Fitting an antibody to a Rhizobium DUF6894 protein

A helix that mixes acidic, basic and nonpolar side chains poses an awkward problem: a binder must cover the greasy parts without stranding a charge away from water or setting it beside a like charge. Such a helix and its neighbouring loops form the heart of this site on the DUF6894 domain-containing protein from Rhizobium.

The target sequence is: MPRYYFHVRKDGILEKDPDGTELATPGIAYEEAIKAAREIISEKVLKGDIIGDHQFEITTDDGTVAKVVPFRSSLNLG

The starting antibody Fv is: VH: QVQLVQSGAEVKKPGASVKVSCKAFGYTFDDHGIHWVRQAPGQGLEWVGWIFPLVGDTNYAQKFQGRVTMTRDTSISTAYMELSRLRSDDTAVYYCAREPSRDDPRYIWGQGTMVTVSS VL: DIQMTQSPSSVSASVGDRVTIACRASESISNSLNWYQQRPGKAPQLLIYAASNLQSGVPSRFSGSGSGTDFTLTINSLQPEDFATYYCQQFKTEPLTFGGGTKLEIK

Every structure and binding effect described here is computed, not measured. Antibody residues carry H: for the heavy chain or L: for the light chain and are numbered sequentially along each, while target residues have no prefix. Each variant is built on and compared with the best design so far, initially the starting Fv.

L:Lys92 in CDR-L3 forms a salt bridge with Asp62. What does the swap L:Lys92Tyr do?

Prediction: It diminishes binding and is dropped. The complex cannot be modelled reliably, so the tyrosine's contacts are unknown. Giving up the salt bridge may be costly when nothing replaces it.

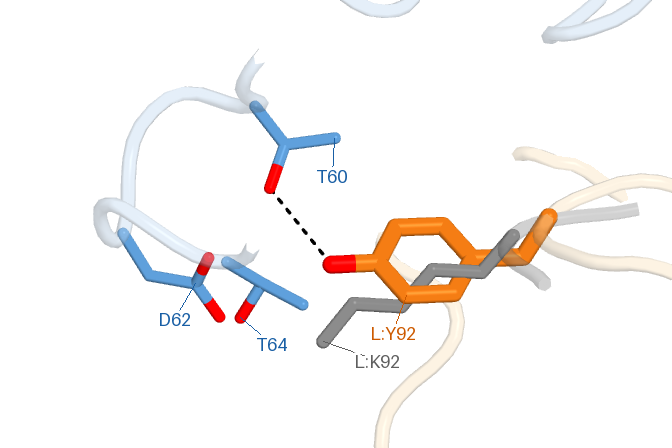
L:Lys92Tyr is shown near Thr60, Asp62 and Thr64, with the old side chain gray, the new one orange and target residues blue. Dashes in these pictures mark polar contacts in a single prediction; only those that persist from model to model count as bonds in the text.

L:Asn53 in CDR-L2 grazes Met1. How does L:Asn53Thr fare?

Prediction: Binding stays about level, and the swap is not kept. Threonine has no lasting contact, which suggests a peripheral position. Elsewhere, H:Pro100 shifts from Ile28 to Thr25, and L:Lys92 gains a hydrogen bond to Thr64.

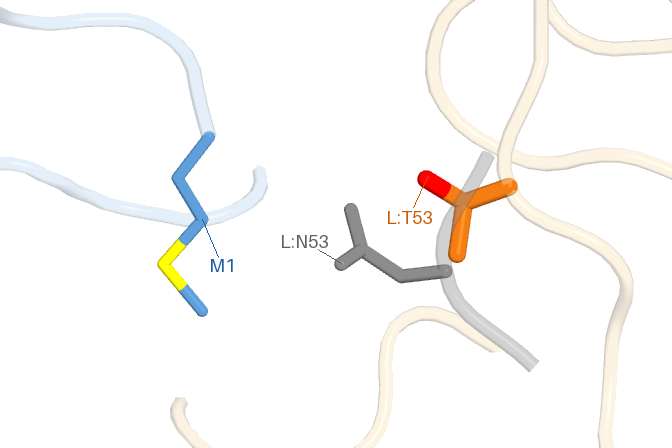
L:Asn53Thr is shown beside Met1.

The ring of L:Phe91 in CDR-L3 lies against Pro2, Ala24, Thr25 and Pro26. What follows from L:Phe91Ala?

Prediction: Little change in binding is expected, so phenylalanine stays. Alanine only skims Tyr4 and Pro26, while H:Arg102 settles against Glu32. Either the ring contributes less than its contacts suggest, or the new contact compensates.

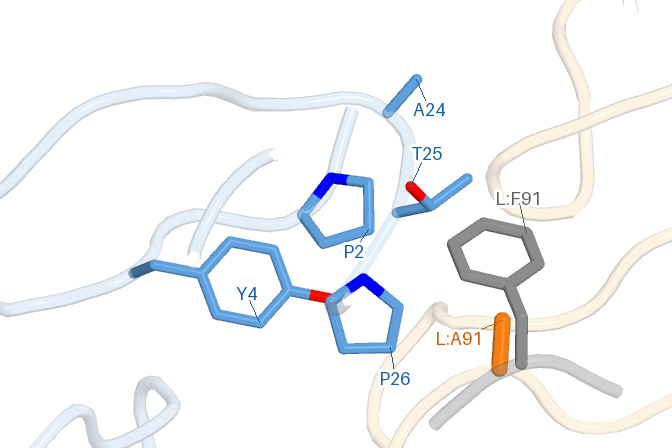
L:Phe91Ala appears with Pro2, Tyr4, Ala24, Thr25 and Pro26.

H:Val55 in CDR-H2 rests on Ser74. What if H:Val55Ile accompanies L:Phe91Ala, which removes the same ring?

Prediction: The pair leaves binding much as it is, and neither swap is retained. Isoleucine reaches Ile34 as well as Ser74, L:Ala91 makes only faint contacts, and H:Arg102 again meets Glu32. H:Phe52 loses its packing against Tyr30, perhaps offsetting the gains.

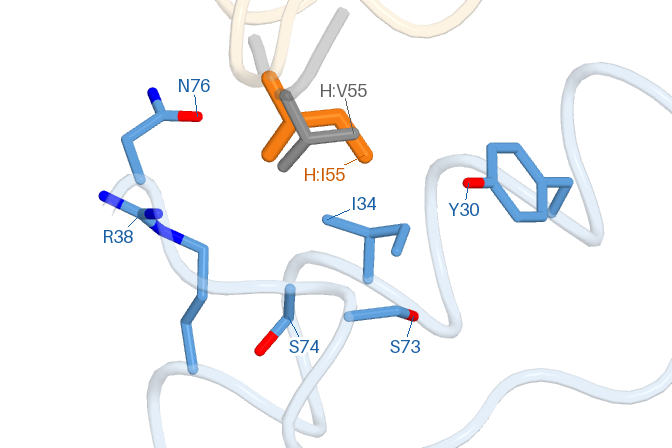
H:Val55Ile is shown among target residues including Tyr30, Ile34 and Ser74.

H:Asp57 in CDR-H2 leans on Tyr30 and hydrogen-bonds to it. What is the effect of H:Asp57Ser?

Prediction: Binding holds roughly steady, and aspartate remains. Serine gives up the packing but preserves the hydrogen bond, so a small polar partner seems sufficient for Tyr30.

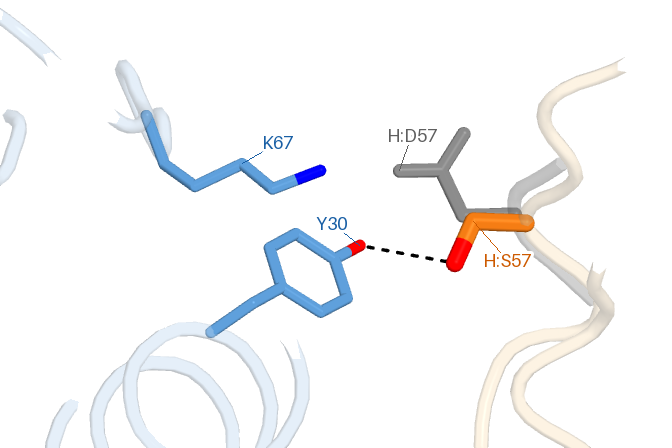
H:Asp57Ser appears with Tyr30 and Lys67.

The framework residue L:Tyr49 brushes Met1 and Ala24. What happens with L:Tyr49Ser?

Prediction: No appreciable change in binding emerges, and the swap is set aside. Serine has no stable target contact, while H:Arg102 gains a salt bridge to Glu32. The tyrosine's glancing contacts probably count for little.

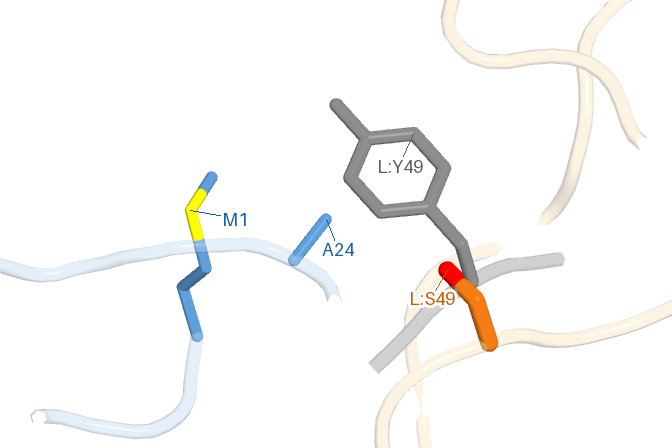
L:Tyr49Ser is shown with Met1 and Ala24.

H:His32 in CDR-H1 lightly touches Glu31, and H:Leu54 in CDR-H2 lies against Arg38. How do H:His32Arg and H:Leu54Trp perform together?

Prediction: They diminish binding, and both are discarded. No dependable model of the complex shows their contacts. The larger side chains may crowd the helix, but neither can be blamed individually.

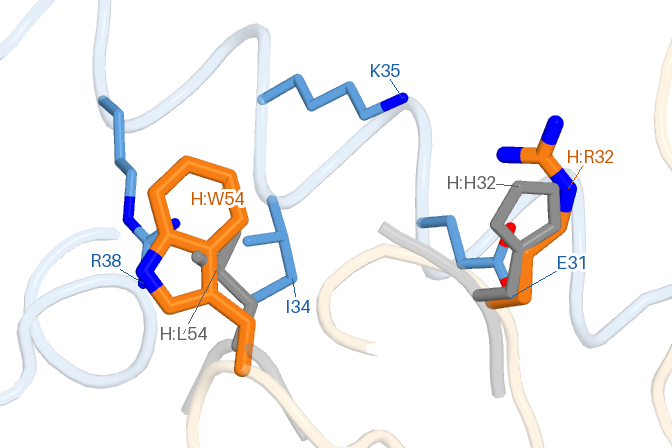
H:His32Arg and H:Leu54Trp appear with Glu31, Ile34, Lys35 and Arg38.

H:Trp50 in CDR-H2 presses against Tyr30. What comes of H:Trp50Ile?

Prediction: This swap is predicted to boost binding greatly, giving a new best design so far. Isoleucine itself has no steady target contact, but its surroundings rearrange. H:Asp31 gains a salt bridge to Lys35, H:Phe52 trades Ile34 for Gly27, and H:Leu54 takes up Ile34. H:Glu99 leaves Gly27 and is no longer close to the like charge of Glu31. The bulky tryptophan plausibly keeps the neighbouring loops from seating well on the helix.

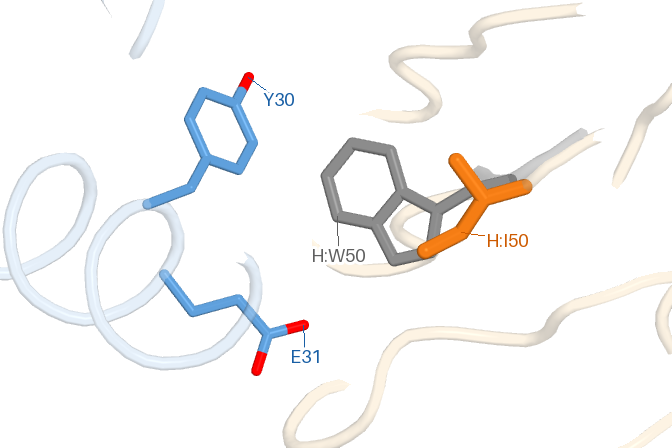
H:Trp50Ile is shown with Tyr30 and Glu31.

H:Leu54 now contacts Ile34, Lys35 and Arg38, and its backbone hydrogen-bonds to Arg38. What does H:Leu54Ile do?

Prediction: It boosts binding and is carried forward alongside H:Ile50. Isoleucine keeps the hydrogen bond and the contacts with Ile34 and Lys35, but not the packing against Arg38. The contacts do not explain the gain, although branching nearer the backbone might steady the loop.

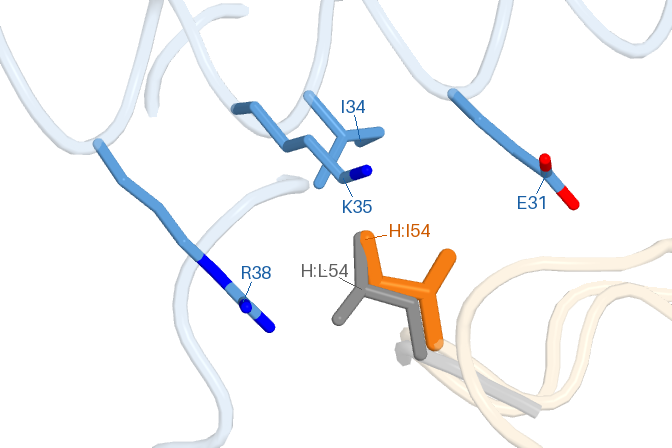
H:Leu54Ile appears with Glu31, Ile34, Lys35 and Arg38.

H:Phe52 in CDR-H2 covers Gly27, Tyr30 and Glu31, while H:Ser101 in CDR-H3 grazes Ile28. What results from H:Phe52His with H:Ser101Asp?

Prediction: Binding is essentially unchanged, and neither swap is adopted. Histidine covers the same patch and adds a hydrogen bond to Glu31, and aspartate skims Ala24 and Ile28. H:Glu99 regains Gly27, and H:Arg102 forms a backbone hydrogen bond with Ala24. However, L:Glu27 approaches the like-charged Asp62, H:Asp57 loses a salt bridge to Lys67, and packing is lost between H:Arg102 and Glu32 and between L:Phe91 and Pro26. Gains and losses appear to cancel.

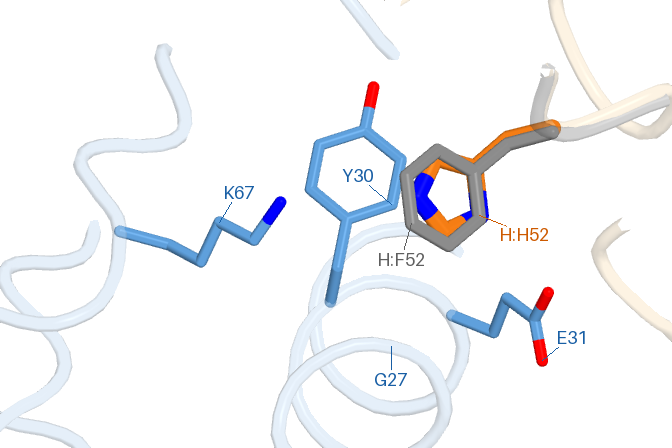
H:Phe52His is shown with Gly27, Tyr30, Glu31 and Lys67.

H:Tyr107 in CDR-H3 just reaches Thr25, as L:Ser32 in CDR-L1 does Pro2. How does a variant with H:Tyr107Ser and L:Ser32Ile compare?

Prediction: Binding is sharply diminished, and the pair is rejected. Isoleucine sits against Pro2, the new serine has no lasting contact, and L:Phe91 loses Pro26. The tyrosine may support CDR-H3, or isoleucine may wedge the target out of place, but this variant cannot separate the two effects.

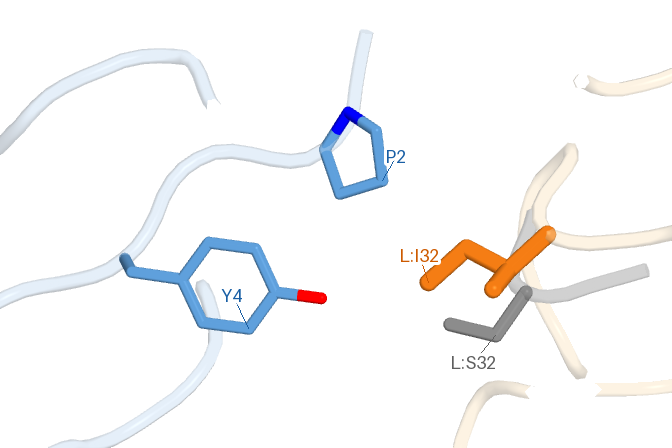
L:Ser32Ile appears with Pro2 and Tyr4.

H:Arg102 in CDR-H3 lies along Leu23 and Glu32, forming a salt bridge with the latter. What is expected of H:Arg102Gly?

Prediction: The swap diminishes binding, so arginine stays. Glycine makes only a faint contact with Ile28. The lost charge pairing and packing are the likely cause, and glycine may also loosen the loop.

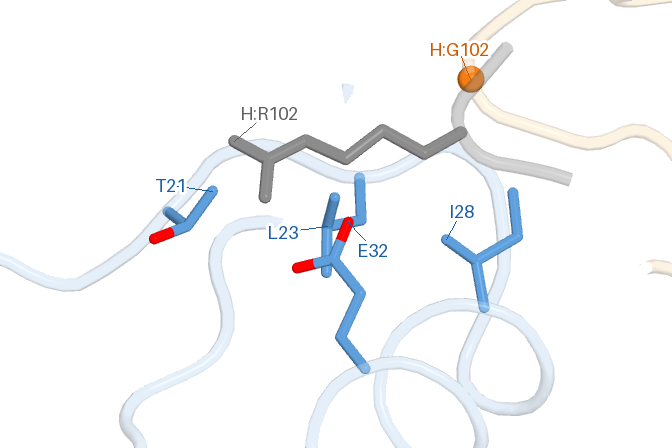
H:Arg102Gly is shown with Thr21, Leu23, Ile28 and Glu32.

In CDR-L3, L:Lys92 now pairs with Asp62 and rests on Thr64, while L:Pro95 has no steady target contact. What happens when L:Lys92Tyr comes with L:Pro95Ser?

Prediction: Together they boost binding, and both join the best design so far. Tyrosine brushes Pro26 and Thr60, and serine stays off the target. L:Glu94 gains a salt bridge to Lys67, although H:Arg102 loses its packing against Glu32 and L:Phe91 loses Pro26. Removing proline may let the loop exchange one salt bridge for another. Tyrosine alone is unfavourable in the starting design, but the heavy chain also differs here, so serine cannot be given the credit.

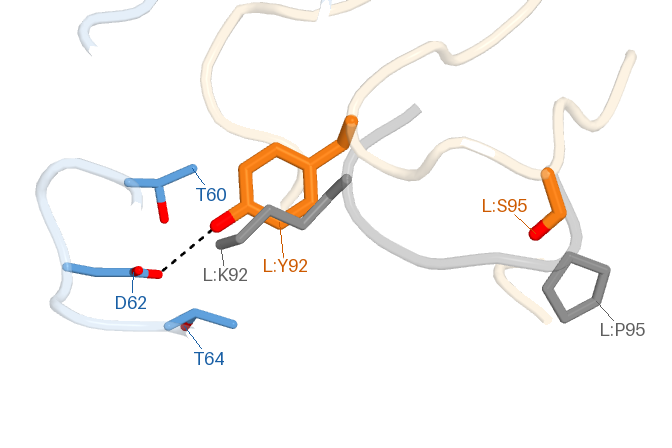
L:Lys92Tyr and L:Pro95Ser appear with Thr60, Asp62 and Thr64.

H:Phe52 still covers Gly27, Tyr30 and Glu31, and L:Asn31 in CDR-L1 grazes Pro2. What do H:Phe52Ala and L:Asn31Val do together?

Prediction: They are expected to diminish binding severely and are not kept. Alanine retains only Tyr30, valine skims Met1, and H:Asp57 loses its hydrogen bond to Tyr30. Loss of the ring against the helix is a plausible cause, though the valine may contribute.

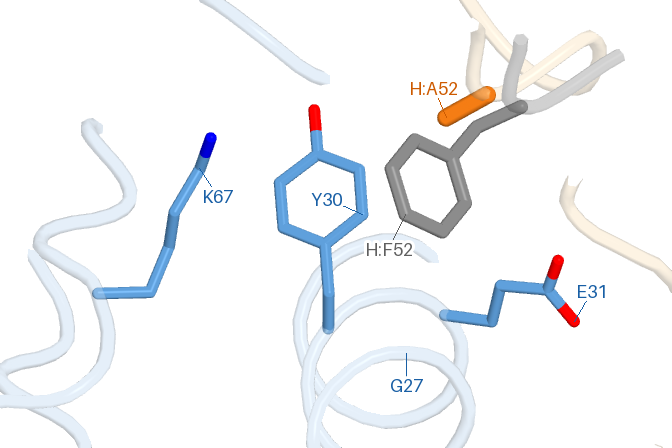
H:Phe52Ala is shown with Gly27, Tyr30, Glu31 and Lys67.

Neither H:Thr28 in CDR-H1 nor L:Asn53 in CDR-L2 now has a stable target contact. What follows from H:Thr28Asp with L:Asn53Ser?

Prediction: Binding scarcely moves, and the best design so far stands. Neither new residue engages the target, and both probably remain comfortable in water.

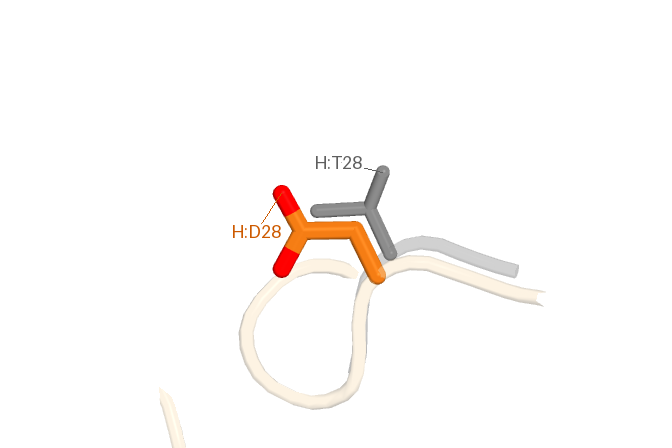
H:Thr28Asp is shown with no target residue near enough to draw.

H:His32 in CDR-H1 remains in slight contact with Glu31. How does H:His32Lys fare?

Prediction: It greatly diminishes binding, so histidine is retained. Lysine also only grazes Glu31 and forms no salt bridge, leaving the loss unexplained by contacts. Since the variant with arginine here also fares poorly, a long cationic side chain may disturb the loop or be repelled by Lys35.

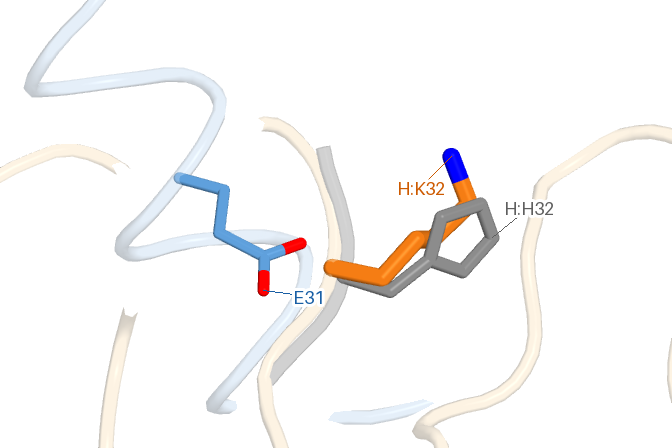
H:His32Lys appears beside Glu31.

The best design overall carries H:Trp50Ile, H:Leu54Ile, L:Lys92Tyr and L:Pro95Ser. It is predicted to bind far better than the starting Fv, and its interface is modelled with confidence.

Its sequence is: VH: QVQLVQSGAEVKKPGASVKVSCKAFGYTFDDHGIHWVRQAPGQGLEWVGIIFPIVGDTNYAQKFQGRVTMTRDTSISTAYMELSRLRSDDTAVYYCAREPSRDDPRYIWGQGTMVTVSS VL: DIQMTQSPSSVSASVGDRVTIACRASESISNSLNWYQQRPGKAPQLLIYAASNLQSGVPSRFSGSGSGTDFTLTINSLQPEDFATYYCQQFYTESLTFGGGTKLEIK

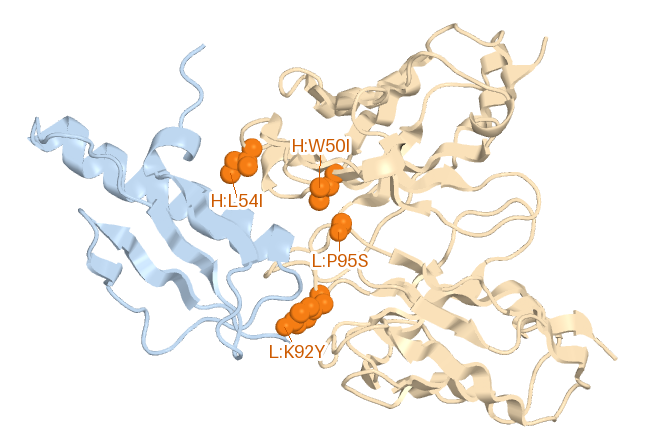
The whole final complex is shown with the target pale blue, the binder pale orange and the side chains that differ from the start as orange spheres.

The predictions favour a binder that fits CDR-H2 closely to the target helix without excess bulk. That means isoleucine rather than tryptophan at H:50, isoleucine at H:54 against Ile34, Lys35 and Arg38, and a branched nonpolar residue at H:55 by Ile34 and Ser74. A flat ring at H:52 appears to suit Gly27, Tyr30 and Glu31, though the evidence comes from paired swaps.

Around this centre, the favoured design matches charges: H:Asp31 with Lys35, H:Arg102 with Glu32, and H:Asp57 and L:Glu94 with Lys67. Of these, arginine has the support of a single swap, whereas serine can stand in at H:57 in the starting design. Hydrogen bonds link the H:Gly33 backbone to Glu31 and H:Glu99 to Thr25. In the light chain, L:49, L:53 and L:91 tolerate smaller residues where tested, and L:Tyr92 and L:Ser95 are supported only as a pair.

The predictions argue against long positive side chains at H:32, glycine at H:102, and the combinations of H:Tyr107Ser with L:Ser32Ile and H:Phe52Ala with L:Asn31Val. On this target, how a side chain lets its neighbours sit seems to matter as much as what it touches itself.